Mutating a nanobody against an Escherichia SMI1/KNR4 family protein

The target, an SMI1/KNR4 family protein from Escherichia: MKLNKALDYTFLVNKLKAQGITFYAGLSEAEISAIEQTFNFCFPLDFKAFLHTALPASEGFIHWRQALHSSKMENEVKQKFKTPLEGVLYDVIKNNFWLDVWGDPPLNLDSRKDHFDIISNQCPVLIPLYKHRYMSTS

The starting nanobody, numbered sequentially along the chain: QVQLVESGGGLVQPGGSLRLSCAASRSLELFSLLGWYRQAPGKERESVASHYNGDIIIYADSVKGRFTISRDNAKNTVYLQMNSLKPEDTAVYYCTTKENFGTDNSWGQGTQVTVSS

Predicted complex (target, then binder):
């Protein structure tokens, strides 16, 4: 679990600061655990170690700490987790989008939505990273 | 599906203490989050104290050292001990829970805390 405990992203953080990115103090282990429980996911180990080193504060980054303190920010971050799936669902409903690996598409659109909801619950979680950028949990 | 009832609010002078209680209609062990939030007029609802699985407790910076969240599983009750109260602590205080692996919070009706001379 602590393979990245010795990893120190101080050099990377200093390079990013020199490029104009601002940072808050890094997330504590307790804050990381609270975030993971709040949003039902686990940070990849290298990303966790980076966020433990320093928390990016510049526009476009995810406000992980503030999501623990503000219902409004928590809901905004929850929406960022949902946005990629909502985009695919829109294409399923409006643009007849269906992947072969999902099996045969139901003929009824309400049934397609229900089937998509089942399929999407089986997908790996996409973790919001920066603006429209996401990373997979695995 | 859980009913949450807060009590213990009231009017108190600066420097005083109050203890809020939140009675849950179900076992507290069903929830990954047991928390207290507050909302003052014209402000966003903010977290005050949150208890997560693994005995992880997060306090707002403005209340650290003054407020303590605790629980009594036998009574299905969550507490907020508020000491050294300041006028800035004046707000409606809400109890909240979230089920294990759930996405949505359940909320109580709130209890008013007023700190005034």
């Amino acid at each position: 679990m602590k393979l990245n405990k010795a990893l120190d992203y101080t050099f990377l953080v200093n390079k990013l600061k020199a490029q104009g990115i601002t940072f808050y103090a890094g997330l504590s282990e307790a804050e990381i655990s609270a975030i993971e429980q709040t949003f039902n996911f686990c940070f990849p180990l290298d990303f966790k170690a980076f966020l433990h080193t320093a928390l990016p504060a510049s526009e476009g980054f995810i406000h992980w700490r503030q999501a623990l303190h503000s219902s409004k920010m928590e809901n905004e971050v929850k929406q960022k987790f949902k946005t990629p799936l909502e985009g695919v669902l829109y294409d399923v409903i409006k643009n007849n989008f269906w992947l072969d690996v999902w099996g045969d598409p139901p003929l009824n659109l309400d049934s397609r939505k229900d089937h998509f909801d089942i399929i999407s619950n089986q997908c790996p979680v996409l973790i919001p990273l920066y603006k429209h950028r996401y990373m997979s949990t695995s | 599906q859980v009913q949450l009832v807060e009590s213990g609010g009231g009017l108190v002078q600066p420097g005083g203490s109050l203890r809020l209680s939140c009675a849950a209609s179900r076992s507290l062990e069903l929830f990954s989050l047991l928390g207290w939030y507050r909302q003052a007029p014209g402000k966003e609802r903010e977290s005050v104290a949150s208890h997560y699985n693994g005995d992880i407790i997060i306090y707002a910076d403005s209340v650290k050292g003054r407020f303590t969240i605790s629980r009594d599983n036998a009574k299905n009750t969550v507490y907020l001990q508020m000491n050294s109260l300041k006028p800035e602590d004046t707000a409606v205080y809400y109890c909240t829970t979230k089920e294990n692996f759930g996405t949505d919070n359940s909320w109580g009706q709130g209890t008013q805390v007023t700190v005034s001379s």

All structures and outcomes here were computed rather than measured, with each mutation judged by how a structure prediction model scored the interface.

The first mutant, Tyr52Arg in CDR2, scored far below the starting design. The tyrosine had rested against Ala34 and Gln37 on a target helix, and with arginine the model could not place the nanobody confidently. A flexible, charged side chain is probably a poor substitute for a flat ring on this uncharged patch.

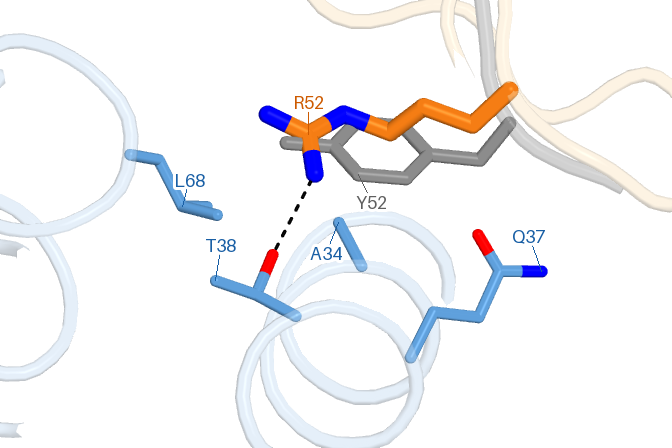
Tyr52Arg near target Ala34, Gln37, Thr38 and Leu68, with the old side chain in gray, the new one in orange and target residues in blue. Here and below, any dashes link polar atoms that lie close in one sampled model; only those that persist from model to model count as bonds in the text.

Ile56Ser, also in CDR2, was predicted to bind more weakly than the starting design. Isoleucine had packed against the target's Ala30 and Ser33. Serine still touched Ala30 and formed a hydrogen bond to Ser33, but that bond apparently did not repay the loss of nonpolar bulk.

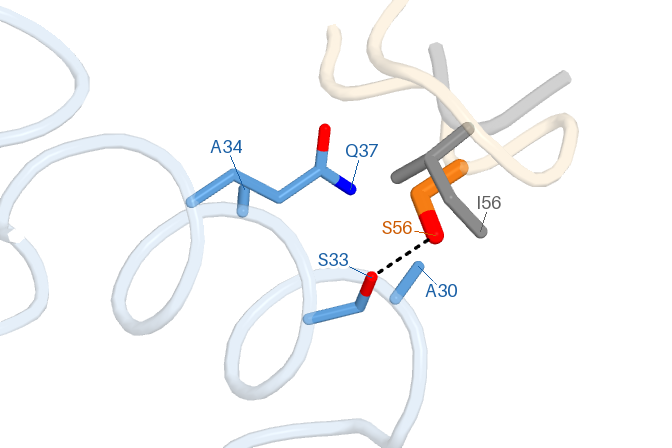
Ile56Ser beside target Ala30, Ser33, Ala34 and Gln37.

Thr103Leu in CDR3 outperformed the starting design in silico and became the current lead. Leucine kept the threonine's backbone hydrogen bond to target Lys78 and also reached target Phe39, a natural partner for a hydrophobic side chain. The framework gained hydrogen bonds too, from Tyr37 to target Glu74 and between the backbones of Arg45 and target Ser71, while the binder's Ile56 slipped off Ser33. The gain may therefore reflect a broader settling of the interface as well as the new packing.

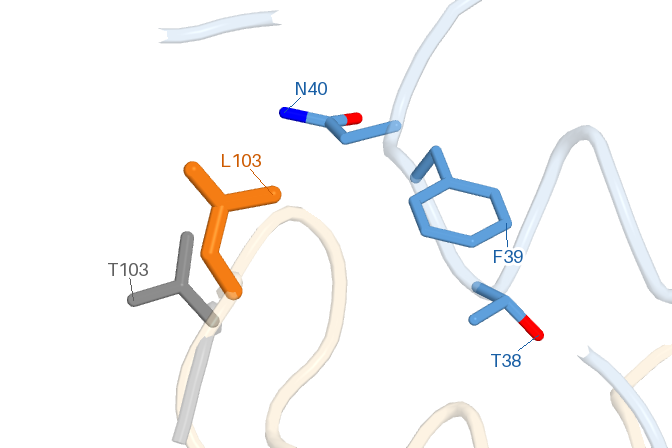
Thr103Leu with target Thr38, Phe39 and Asn40.

Asn53Asp in CDR2 was far inferior to the current lead by the score. The asparagine had been linked to target Gln37 by a backbone hydrogen bond, and the mutant had no reliable binding pose. Aspartate adds a negative charge with almost the same shape, and a backbone bond need not depend on the side chain, so the contacts did not explain the drop.

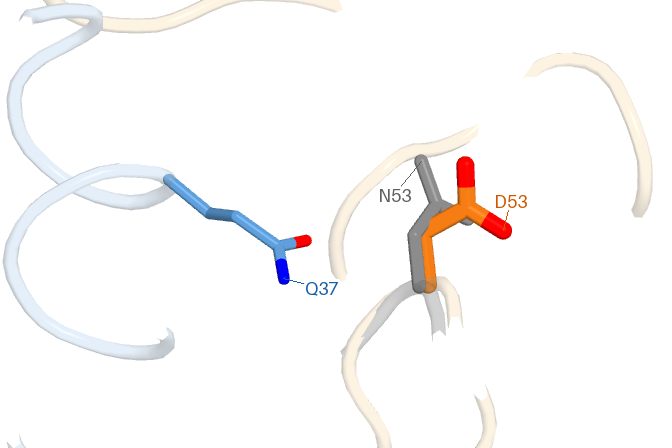
Asn53Asp near target Gln37, with the mutant laid onto the earlier design's pose.

Ser32His in CDR1 scored about level with the current lead and was not kept. Histidine packed against target Gln37, which serine had only grazed, and the binder's Asp104 gained a salt bridge to target Lys78. Meanwhile the binder's Tyr37 and Lys98 lost hydrogen bonds to target Glu74 and Thr38, respectively, so gains and losses may have cancelled.

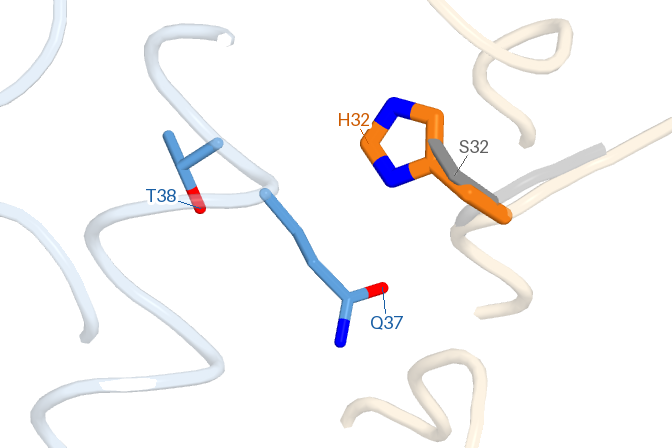
Ser32His next to target Gln37 and Thr38.

With Ile58Asn in CDR2, predicted binding became much weaker. Isoleucine had lain across the target's Ala30, Glu31 and Ala34, and without it no convincing complex emerged. Exposed alanines offer a small nonpolar surface, where an amide would probably find little to make up for the water it sheds.

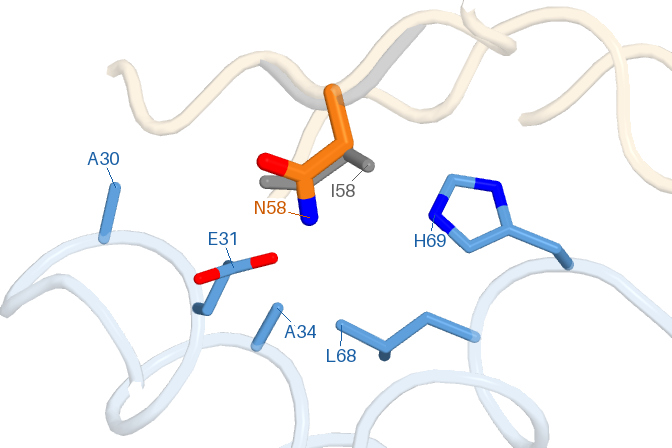
Ile58Asn laid onto the earlier design's pose, with target Ala30, Glu31, Ala34, Leu68 and His69.

The combination of Tyr59Arg, Lys98Arg and Leu103Ile made no real difference to the score, and the current lead stood. Binder residue 59 only brushed target His69 either way. In CDR3, Arg98 kept the salt bridge to target Glu74, remained near the like charge of Lys78, and traded a hydrogen bond to Thr38 for packing. Ile103 held its backbone bond to Lys78 but lost touch with Phe39, suggesting that this contact was not indispensable.

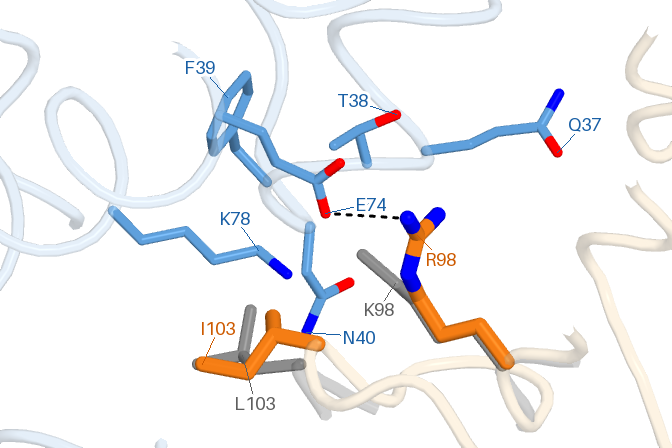
Lys98Arg and Leu103Ile among target Gln37, Thr38, Phe39, Asn40, Glu74 and Lys78.

A mutant carrying Tyr52Phe, Ile58Arg and Asn105Tyr underperformed badly in silico. Its pose was too uncertain to read. The binder's Tyr52 and Ile58 had both covered target Ala34, whereas Asn105 in CDR3 had hardly reached Glu74 and Lys78. Putting a charge at position 58 was a plausible cause, but the three mutations could not be separated.

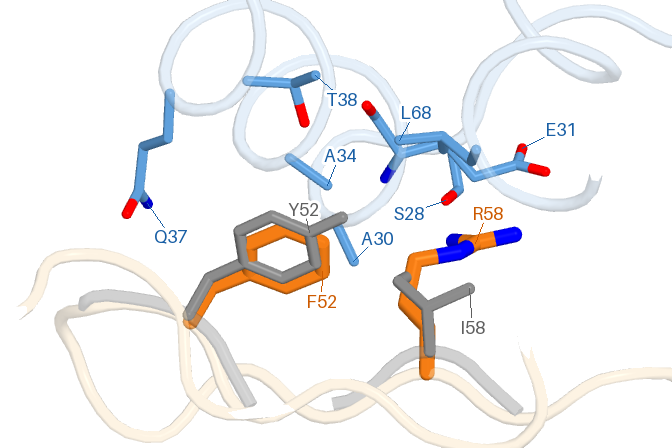
Ile58Arg and Tyr52Phe laid onto the earlier design's pose, near target Ala30, Glu31, Ala34 and Gln37.

Together, Ser32Arg, Ile58Thr and Leu103Pro scored far below the current lead. Again the model found no dependable placement. Threonine offers less nonpolar surface than isoleucine for the target's Ala30 and Ala34, proline could distort the CDR3 backbone that bonded to target Lys78, and arginine added bulk near target Gln37. Any of these might have contributed.

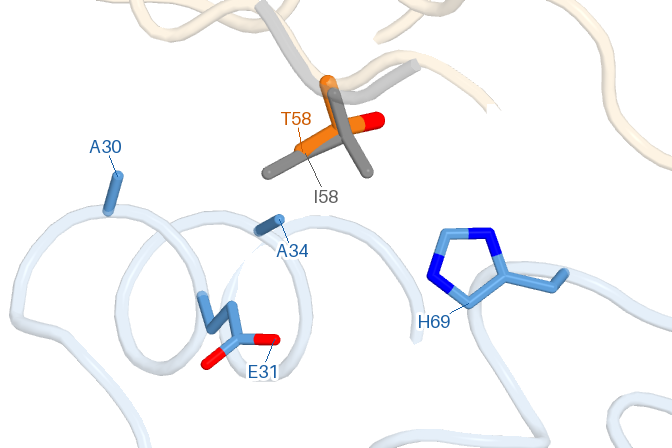
Ile58Thr facing target Ala30, Glu31, Ala34 and His69.

Leu33Lys, Asn53Asp and Phe101Arg, made together, were predicted to bind more tightly, and all three were carried forward as the current lead. In CDR1, Leu33 had made no lasting contact, whereas Lys33 formed a salt bridge with target Glu74. Asp53 and Arg101 kept their predecessors' backbone hydrogen bonds to target Gln37 and Asn40, respectively. The binder's Lys98 moved away from the like charge of target Lys78, swapped its hydrogen bond to Thr38 for packing and bonded to Asn40, while framework Tyr37 settled against target Ser71.

The new salt bridge is an appealing explanation, but no mutant isolated it. Asn53Asp had been very damaging alone, so its effect evidently depended on the surrounding sequence.

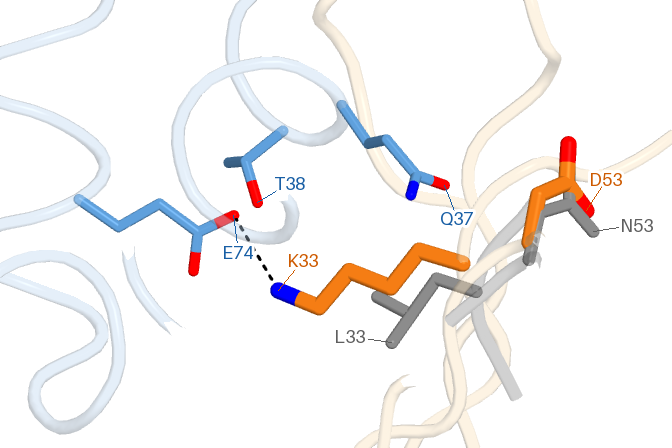
Asn53Asp and Leu33Lys with target Gln37, Thr38 and Glu74.

Lys33Arg, Arg101Gly and Asn105Ser left the score essentially unchanged and were set aside. Arg33 preserved the salt bridge to target Glu74, and Gly101 preserved the backbone bond to target Asn40 without any side chain. Ser105 gave up the hydrogen bonds that asparagine had by then formed to target Glu74 and Lys78, and the binder's Lys98 lost its bond to Asn40. Those polar contacts seemed to be expendable.

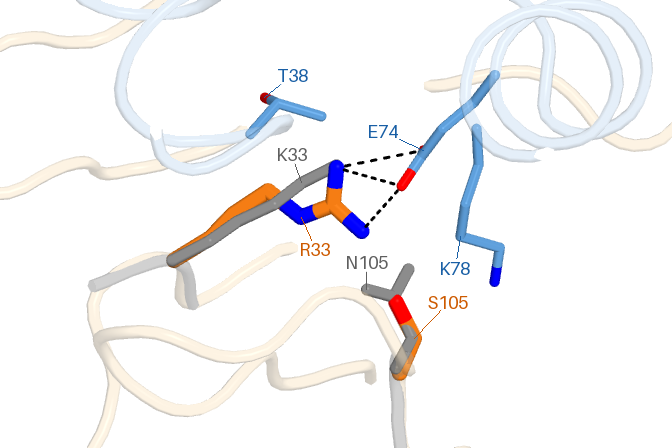
Lys33Arg and Asn105Ser near target Thr38, Glu74 and Lys78.

The mutant with Ser32Gly, Tyr52Arg and Gly102Ala was markedly inferior by the score. Binder residue 32 still just skimmed target Gln37, and residue 102 kept its backbone bond to target Asn40. Arg52 touched target Ala34 and hydrogen-bonded to its backbone and to Thr38, but the ring's packing on Gln37 was gone, and the binder's Ile58 lost Ala34. Since Tyr52Arg had also fared poorly alone, it was the likeliest cause despite its added hydrogen bonds.

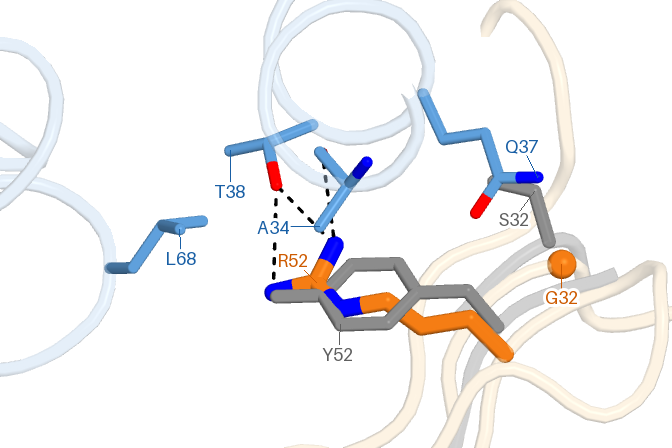
Tyr52Arg and Ser32Gly beside target Ala34, Gln37, Thr38 and Leu68.

Asp53Val, Lys98Ser and Leu103Asn performed on a par with the current lead in silico and were not adopted. Val53 retained the backbone bond to target Gln37. Ser98 lost lysine's contacts with target Gln37, Thr38 and Asn40, and Asn103 kept the backbone bond to target Lys78 but none of leucine's packing on Phe39, Lys78 and Lys82. Binder residues 101 and 102 also let go of Asn40. The contacts did not explain why so many losses cost so little.

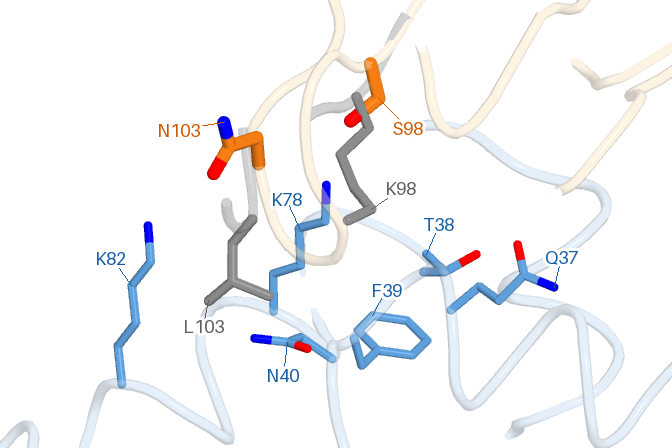
Leu103Asn and Lys98Ser with target Gln37, Thr38, Phe39, Asn40, Lys78 and Lys82.

Changing CDR2 with Tyr52Ser, Asp53Tyr and Ile56Leu gave much weaker predicted binding. No trustworthy pose remained. The original residues had packed on target Ala34 and Gln37, bonded to Gln37 and touched Ala30, respectively. Losing the ring at position 52 fit the earlier pattern, though the other two mutations may have shared the blame.

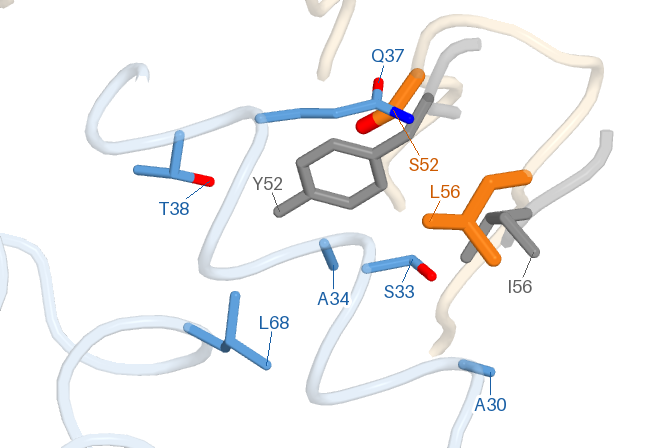
Ile56Leu and Tyr52Ser near target Ala30, Ser33, Ala34 and Gln37.

Ile58Phe scored below the current lead. Phenylalanine covered the same target residues as isoleucine, Ala30, Glu31 and Ala34, but contacts loosened in CDR3: Lys98 and Gly102 lost their hydrogen bonds to target Asn40, and Leu103 stopped packing on target Lys78. The larger ring may have shifted the nanobody, suggesting that shape mattered here along with hydrophobicity.

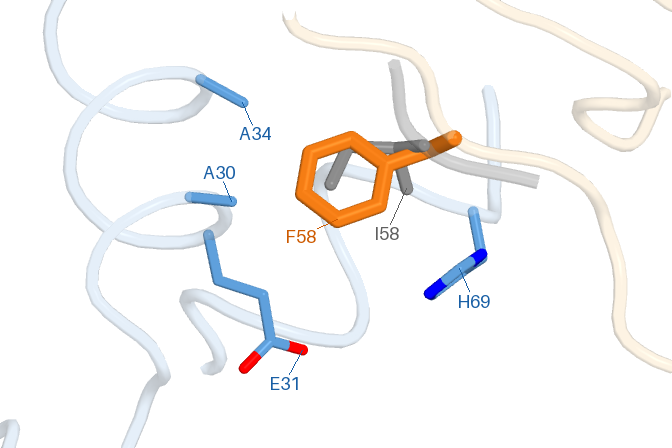
Ile58Phe against target Ala30, Glu31, Ala34 and His69.

Gly102Ser in CDR3 neither raised nor lowered the score appreciably, so glycine stayed. Both residues made a backbone hydrogen bond to target Asn40, and there was apparently room for a small side chain.

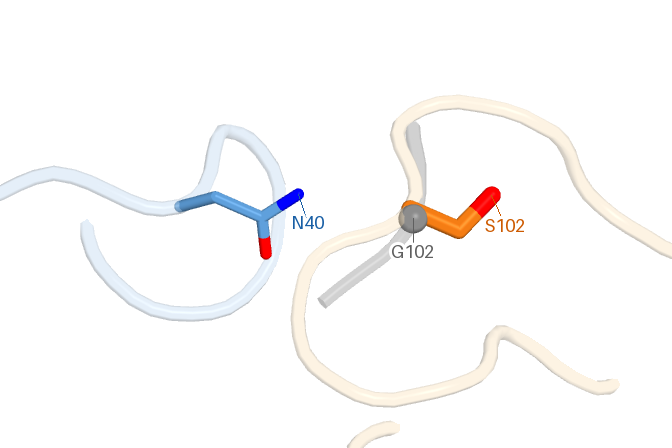
Gly102Ser beside target Asn40.

Lys98Ile was predicted to bind about as tightly as the current lead and was not retained. Isoleucine still packed on target Thr38 but could not reproduce lysine's hydrogen bonds to Gln37 and Asn40, and the binder's Gly102 lost its bond to Asn40 as well. A positive charge at position 98 did not appear necessary.

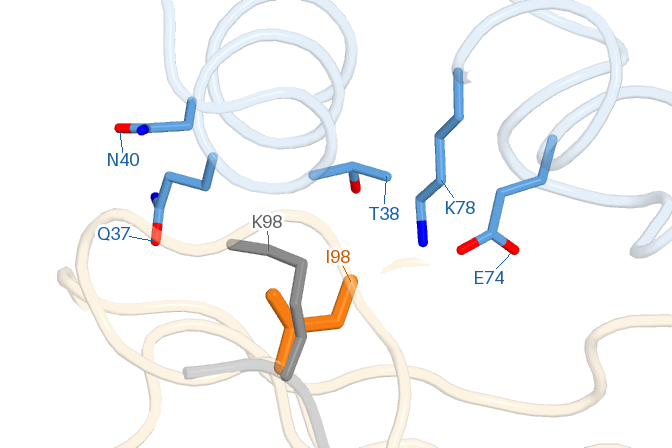
Lys98Ile among target Gln37, Thr38, Asn40, Glu74 and Lys78.

The best design overall combined Thr103Leu with Leu33Lys, Asn53Asp and Phe101Arg. It scored far above the starting nanobody, although its predicted interface was only moderately confident.

The final sequence: QVQLVESGGGLVQPGGSLRLSCAASRSLELFSKLGWYRQAPGKERESVASHYDGDIIIYADSVKGRFTISRDNAKNTVYLQMNSLKPEDTAVYYCTTKENRGLDNSWGQGTQVTVSS

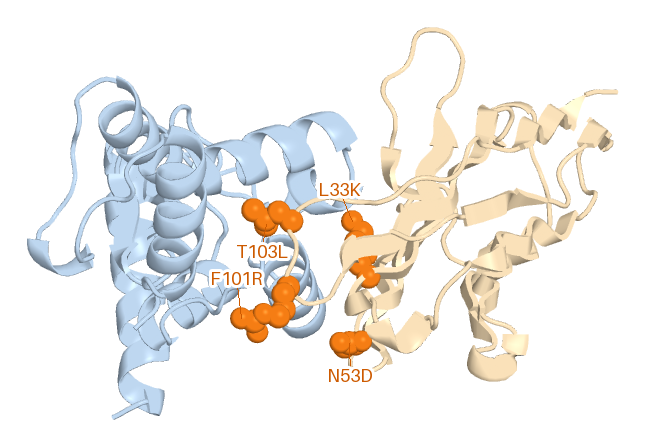
The final complex, with the target in pale blue, the binder in pale orange and the side chains that differ from the start as orange spheres.

The predictions favor, above all, well-fitted CDR2 packing on the target helix from Ala30 to Gln37. That means tyrosine at binder position 52, isoleucine at 58 and nonpolar bulk such as isoleucine at 56. They argue against arginine at 52, serine at 56, and polar or bulkier residues at 58, even where a replacement adds hydrogen bonds.

They also favor a positive side chain at binder position 33, facing target Glu74, and leucine at 103, near target Phe39, though the first was never tested alone and the second could be replaced in some combinations. Positions 98, 101 and 102 look tolerant, the latter two touching target Asn40 through their backbones, while position 53 depends on context. Framework residues Tyr37, Glu44, Arg45 and Ser47 complete the modelled interface against target His69, Ser71, Lys72 and Glu74, but they were never mutated, so their importance remains untested.